The target is a four helix bundle protein.

Target sequence: MSPKGYRKLDAWRKGIEIVEMIYKISKKLPKEERFGLAAQMQRAALSIPSNIAEGYSRGYRKEFQRFCQIALGSCSELETQMIVAKRQKYLSKEEFAKIEDNLDHESRMLMKLIKSLRQKEQST

Starting binder sequence: DDRTDRLYEILEGLQEAFEDFQRRVREIKASGGSGTPDELEEAYDEYEKATDRIFEEFEKAVKEAS

This is the structural model for those sequences.
Amino acid sequence: MSPKGYRKLDAWRKGIEIVEMIYKISKKLPKEERFGLAAQMQRAALSIPSNIAEGYSRGYRKEFQRFCQIALGSCSELETQMIVAKRQKYLSKEEFAKIEDNLDHESRMLMKLIKSLRQKEQST
Amino acid sequence: DDRTDRLYEILEGLQEAFEDFQRRVREIKASGGSGTPDELEEAYDEYEKATDRIFEEFEKAVKEAS
Repeated sequence: MSPKGYRKLDAWRKGIEIVEMIYKISKKLPKEERFGLAAQMQRAALSIPSNIAEGYSRGYRKEFQRFCQIALGSCSELETQMIVAKRQKYLSKEEFAKIEDNLDHESRMLMKLIKSLRQKEQST
Repeated sequence: DDRTDRLYEILEGLQEAFEDFQRRVREIKASGGSGTPDELEEAYDEYEKATDRIFEEFEKAVKEAS
């Protein structure tokens, strides 16, 4: 197994794209949010691909599943933060929709990956 | 491929910049000093510059590669 094989995973690649999107919009938030909502969004976004990479690199199926579940939780956390940003009117309708579409796609890929890892664990 | 390698570079750079920023913020707040607002703004400015550079270098490299 390649130590960098996680780079070929669609979930990891999409996670990086989400990080890029979040950095672009979080820098638009008011100065008052720099240490609050903006930083929280950045942390949650970075957590997605970072946990995928960490779980994969540990080399055990159960660990990878666990870290994918942590990444999935970060998707939910980020979606909540995005909803808060929308309610504060920090985001346009278009910005919110694009990021939410990407988060939905990421979540679906992570759920499928978790299911696959669970099934193979049971069959051994 | 080149796109995947650049995505990894962005992640590594952003992760490091974010961790450095948060560590510095924690240190400033732990000091509880009278200069805390100025120090926090300085920490943010350095963080913003680091992340701007990461994204600018990425965009430049992609443009030159095409």

All structures and changes in binding described here are predictions, not measurements.

## Candidate 1: L11A and V25I

Both mutations lie in binder helix 1, where L11 rests against the target's I16 and P49, and V25 against its F35. The candidate ranks far worse than the starting design, which remains the incumbent. No reliable bound arrangement emerges. Alanine may leave a gap where leucine covered a hydrophobic patch, though the bulkier isoleucine could share the blame.

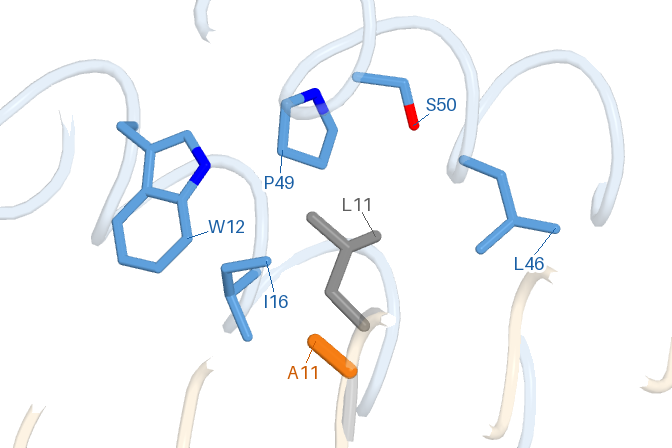
L11A overlaid on the earlier pose near target I16 and P49, with the old side chain gray, the new one orange and target residues blue. These views use one predicted model apiece and draw its polar contacts as dashes; the text follows the consensus of the predictions, so the two can differ.

## Candidate 2: F21E and Q22E

In helix 1, F21 lies against target F35, while Q22 only grazes target A39 and R43. With glutamate at both positions, predicted binding is greatly reduced, and the binder cannot be placed with confidence. A likely cause is that a charged carboxylate makes a poor partner for the nonpolar F35 ring.

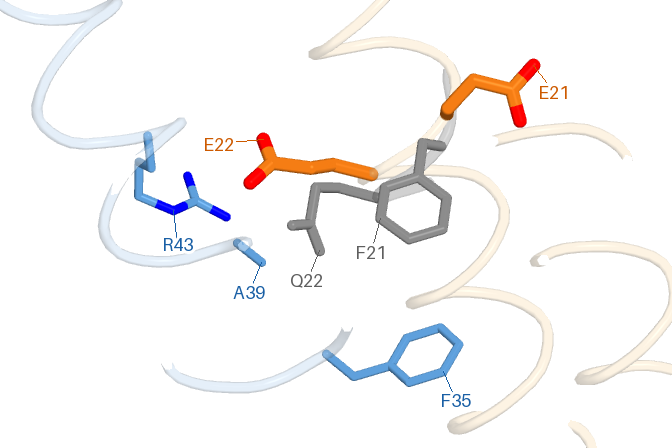
F21E and Q22E overlaid on the earlier pose, beside target F35, A39 and R43.

## Candidate 3: V25T and D45Q

V25 in helix 1 touches target F35, and D45 in helix 2 has no lasting target contact. This pair ranks better, and both mutations pass into the new incumbent.

Threonine, similar in shape to valine, keeps the F35 contact, while Q45 brushes target R34. Binder E41 gains a salt bridge to R34, and binder Y44 leaves F35. Removing a nearby negative charge may help R34 pair with E41, but neither mutation is tested alone.

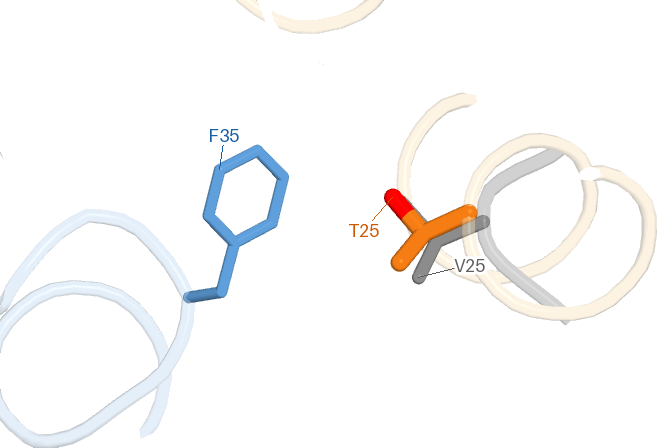
V25T beside target F35.

## Candidate 4: D5E and Y47S

D5 in helix 1 forms a salt bridge with target R7. Y47 in helix 2 fits against target Y23 and Q42 and hydrogen bonds to both. The candidate ranks far worse and yields no dependable complex. Since D5E preserves the charge, the likelier cause is serine, which can neither fill the ring's space nor match its reach.

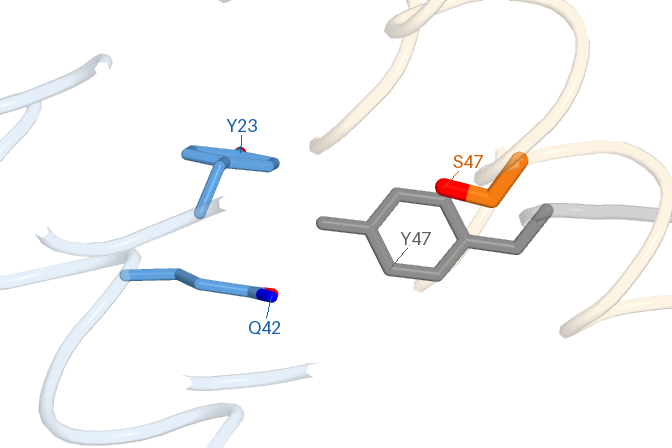
Y47S with target Y23 and Q42.

## Candidate 5: F18I and L40F

F18 in helix 1 nestles among target A39, Q42, R43 and L46, and L40 in helix 2 meets target F35. Predicted binding is sharply reduced, leaving the binder's placement uncertain. Isoleucine branches near the backbone and may fit poorly where a flat ring sat; the added ring at position 40 might also crowd F35.

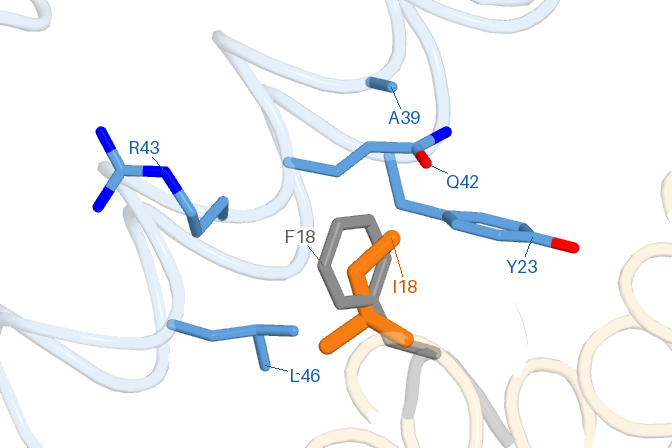
F18I among target A39, Q42, R43 and L46.

## Candidate 6: F18L and F58L

Leucine replaces both F18, in its site between target A39 and L46, and F58 in helix 2, which skims target E20. The result ranks far below the incumbent.

L18 retains target Q42 and R43 but loses A39 and L46, and L58 makes only glancing contacts. Among other changes, binder Y47 stops packing against target Y23. Leucine probably covers too little of the site at position 18, although the loss of either ring could matter.

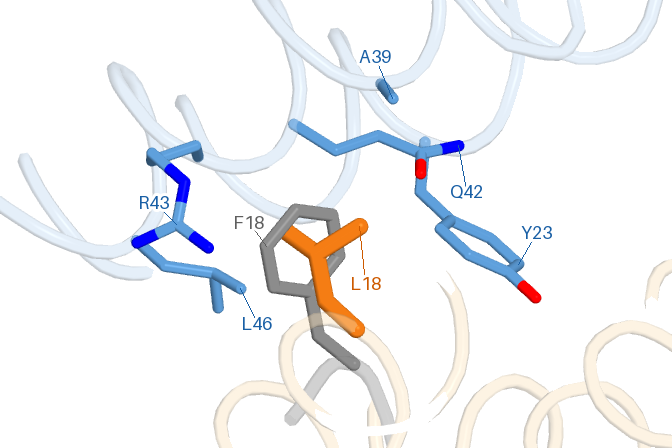
F18L with target A39, Q42, R43 and L46.

## Candidate 7: T4N and L14P

In helix 1, T4 touches target R7 and hydrogen bonds to target R13, while L14 contacts target Y23 and L46. This candidate ranks far worse, with no trustworthy pose to inspect. Proline is the stronger suspect, because it lacks the backbone hydrogen bond donor needed within a helix.

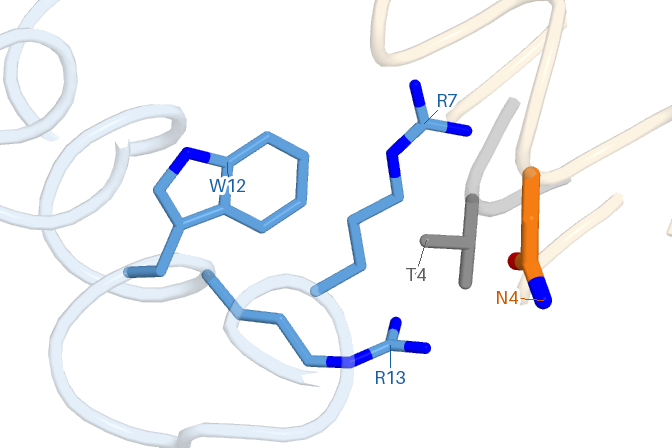
T4N overlaid on the earlier pose, near target R7, W12 and R13.

## Candidate 8: L11R and F55I

Binder L11 covers target I16 and P49, and F55 in helix 2 lies against target E20 and Y23. Together the mutations greatly reduce predicted binding.

Both new residues keep those partners. R11 adds a hydrogen bond to target S50, and I55 reaches target K24, but binder L14 loses target L46 and binder T51 loses its hydrogen bond to target K27. The gains may not repay the cost of placing a charge on a hydrophobic patch and removing a ring.

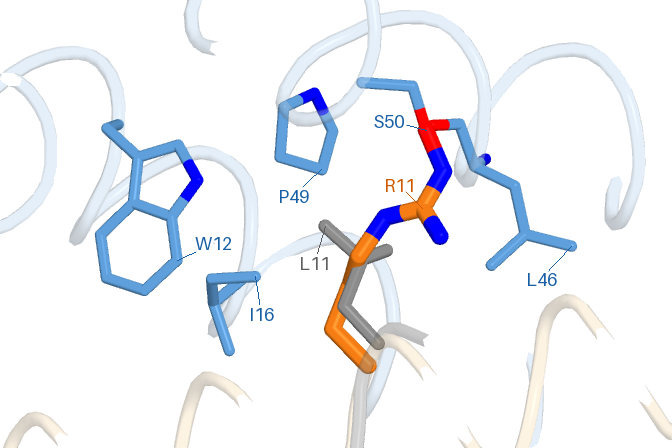
L11R near target I16, P49 and S50.

## Candidate 9: E41R and Y44S

These helix 2 residues both engage target R34, E41 through a salt bridge and Y44 through packing. The pair ranks much worse.

R41 finds no stable partner. S44 hydrogen bonds to R34 and binder E48 takes over the salt bridge, apparently without compensating. Plausibly, the target's arginine is better served by an acid at 41 and a broad ring at 44.

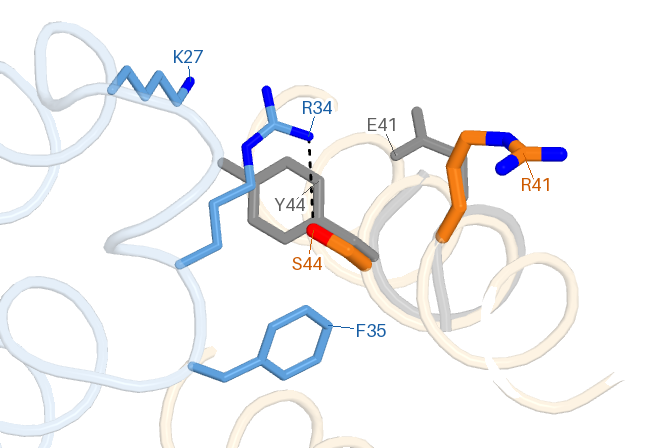
E41R and Y44S with target K27, R34 and F35.

## Candidate 10: L7I and F18Y

L7 in helix 1 touches target W12, and F18 occupies the site formed by target A39, Q42, R43 and L46. Predicted binding falls steeply.

I7 keeps W12 and adds target I16, whereas Y18 loses A39 and binder T4 loses its hydrogen bond to target R13. The tyrosine hydroxyl may be awkward to accommodate, though isoleucine, which favors helices less than leucine, could contribute.

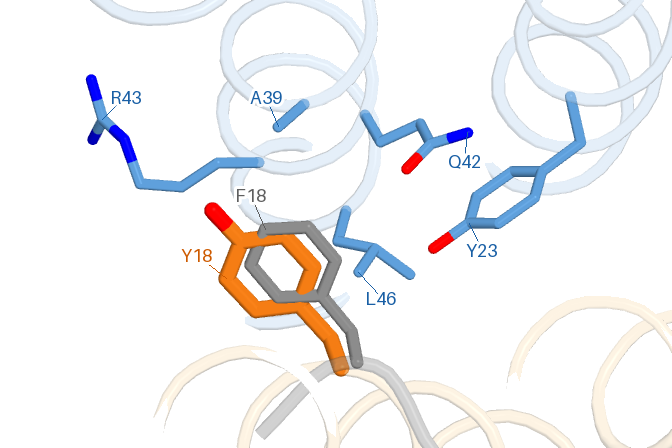
F18Y beside target A39, Q42, R43 and L46.

## Candidate 11: L40A and Y44F

In helix 2, L40 contacts target F35 and Y44 contacts target R34. Trimming both gives a candidate that ranks far worse.

F44 still lies against R34, but A40 scarcely reaches F35, and the hydrogen bond from binder T51 to target K27 disappears. Lost hydrophobic cover on F35 is a reasonable explanation, although a role for the missing hydroxyl cannot be excluded.

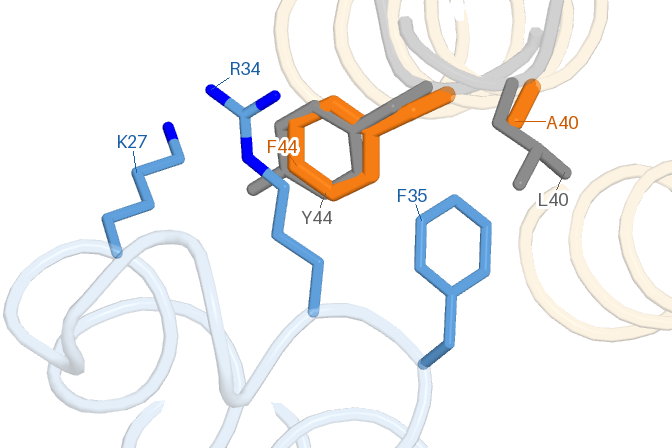
L40A and Y44F near target R34 and F35.

## Candidate 12: Q15V and F58Y

Q15 in helix 1 hydrogen bonds to target S50, and F58 in helix 2 only grazes target E20. Predicted binding is improved, so both mutations join V25T and D45Q in the incumbent.

Y58 now packs against E20, while V15 lightly touches target L46 and S50. The hydrogen bond to S50 is gone, as is that from binder T4 to target R13. Tyrosine may suit the polar surroundings of E20, and valine may cost less to shield from water than glutamine; their contributions cannot be separated.

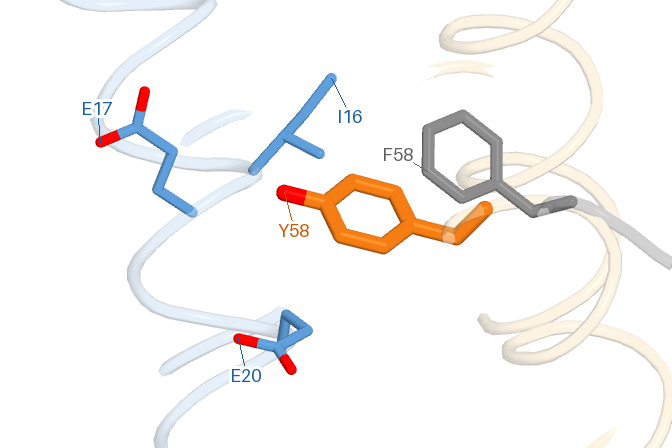
F58Y with target I16, E17 and E20.

## Candidate 13: F18M and Y47P

Binder F18 contacts target A39, Q42, R43 and L46, and binder Y47 holds target Y23 and Q42. The candidate ranks far worse than the incumbent.

The binder shifts: M18 meets target V19, Y23, Q42 and L46, P47 has no steady contact, and binder L7 and Y8 lose packing. Proline probably distorts helix 2 while removing tyrosine's interactions, which makes methionine hard to judge.

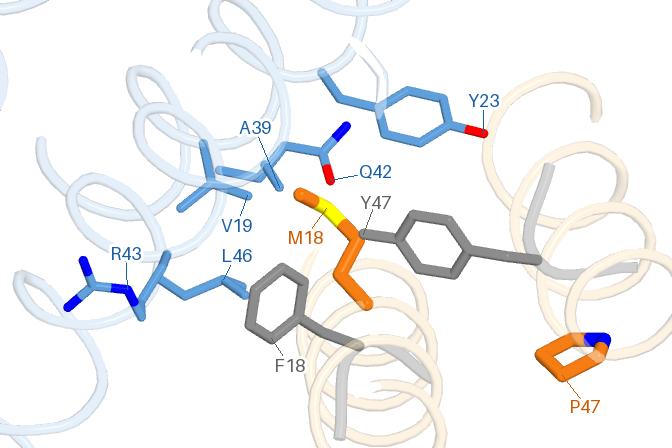
F18M and Y47P among target V19, Y23, Q42 and L46.

## Candidate 14: T4R and L11W

In the incumbent's helix 1, T4 touches target R7, and L11 now sits against target W12 and P49. Enlarging both strongly reduces predicted binding.

R4 lands close to target R13, where like charges may repel. W11 contacts target I16, P49 and S50 but not W12, and may be too bulky to settle as leucine does.

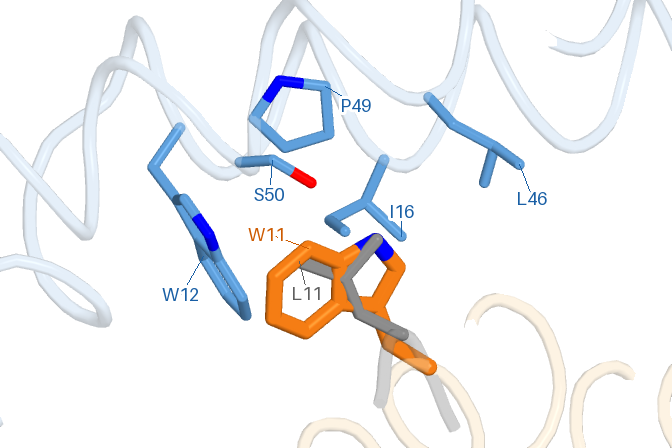
L11W beside target W12, I16, P49 and S50.

## Candidate 15: F18Y and Y44D

Binder F18 sits in its site between target A39 and L46, and binder Y44 leans on target R34. This combination ranks far worse.

Y18 keeps the packing and hydrogen bonds to the A39 backbone. D44 forms a salt bridge with R34, while binder E41 loses its own. The contacts alone do not explain so large a drop, though burying a hydroxyl could be costly in both F18Y candidates.

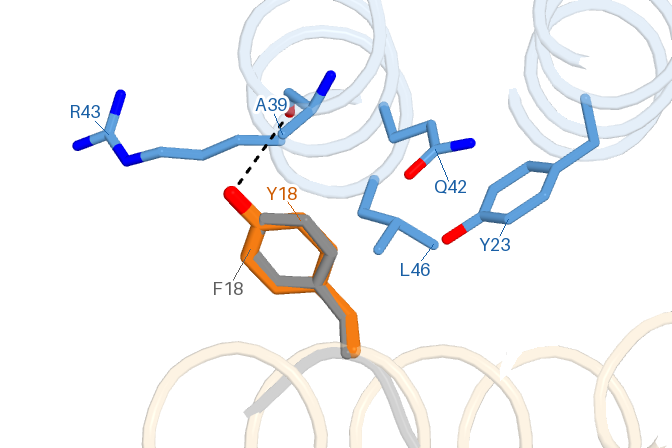
F18Y with target A39, Q42, R43 and L46.

## Candidate 16: E48Q and F55R

In helix 2, E48 brushes target K27, and F55 covers target E20 and Y23. Predicted binding is reduced, though less severely than in the preceding candidate.

Q48 packs against K27. R55 keeps the old partners, adds target K24 and forms a salt bridge with E20, but it also approaches the positive K27. That repulsion and the lost ring may outweigh the new ion pair.

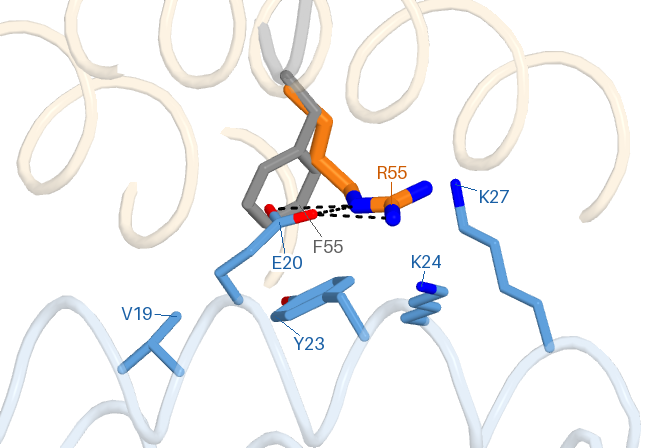
F55R among target E20, Y23, K24 and K27.

## Candidate 17: L11F and F55Y

Binder L11 touches target W12 and P49, and binder F55 touches target E20 and Y23. The candidate ranks far below the incumbent.

F11 spreads across target I16, L46, P49 and S50 but leaves W12, and Y55 loses Y23. Binder L14 switches from L46 to Y23. The larger side chains may disturb the packing around them.

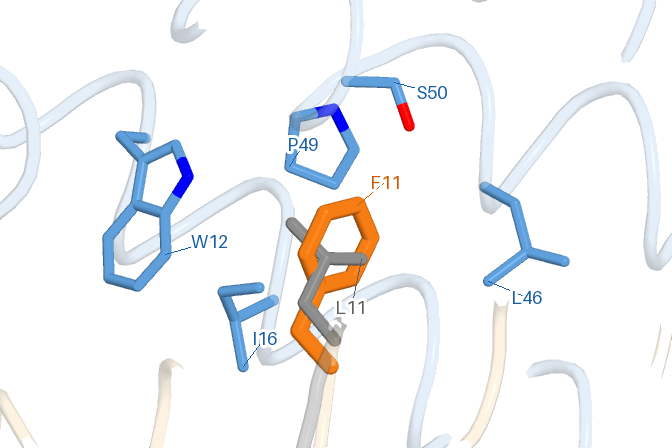
L11F near target W12, I16, L46, P49 and S50.

## Candidate 18: R3T and E12V

Neither R3 nor E12, both in helix 1, makes lasting contact with the target. The candidate ranks better and becomes the incumbent.

T3 and V12 also lack steady contacts, but binder D1 gains a salt bridge to target R13. Any benefit is presumably indirect: removing the positive R3 might ease the approach to R13, although E12V could also be responsible.

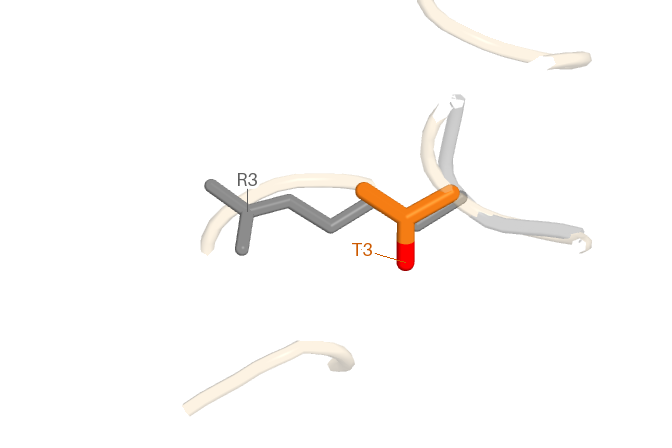
R3T, with no target residue close enough to be drawn.

## The final design

The best design carries R3T, E12V, Q15V, V25T, D45Q and F58Y. It ranks far better than the start, and its interface is predicted with confidence.

Final binder sequence: DDTTDRLYEILVGLVEAFEDFQRRTREIKASGGSGTPDELEEAYQEYEKATDRIFEEYEKAVKEAS

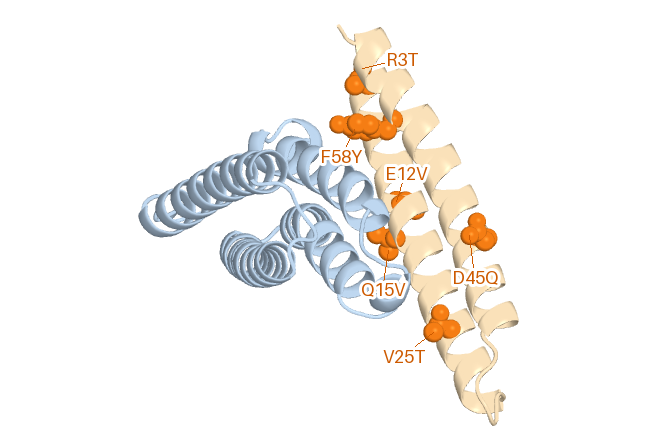
The final complex, with the target pale blue, the binder pale orange and side chains that differ from the start as orange spheres.

Because mutations come in pairs, the preferences of individual positions are inferred. On binder helix 1, the predictions favor closely fitted hydrophobic side chains: leucine at 11 against target P49, leucine at 14 against target L46, and phenylalanine at 18 among target A39, Q42, R43 and L46. Target F35 appears to need substantial nonpolar cover from binder F21 and L40, with a small residue such as threonine at 25.

On helix 2, they favor aromatic rings: Y44 against target R34, Y47 hydrogen bonded to target Y23 and Q42, F55 against target E20 and Y23, and Y58 against target I16 and E20. Around this core, binder acids D1, D5, E41 and D52 pair with target R13, R7, R34 and K27, respectively.

The predictions disfavor proline within the helices, charges on hydrophobic patches, arginine near the target's basic residues, and changes in size or shape at binder positions 11, 18, 47 and 55. A new hydrogen bond or salt bridge seems a poor trade for packing that already fits.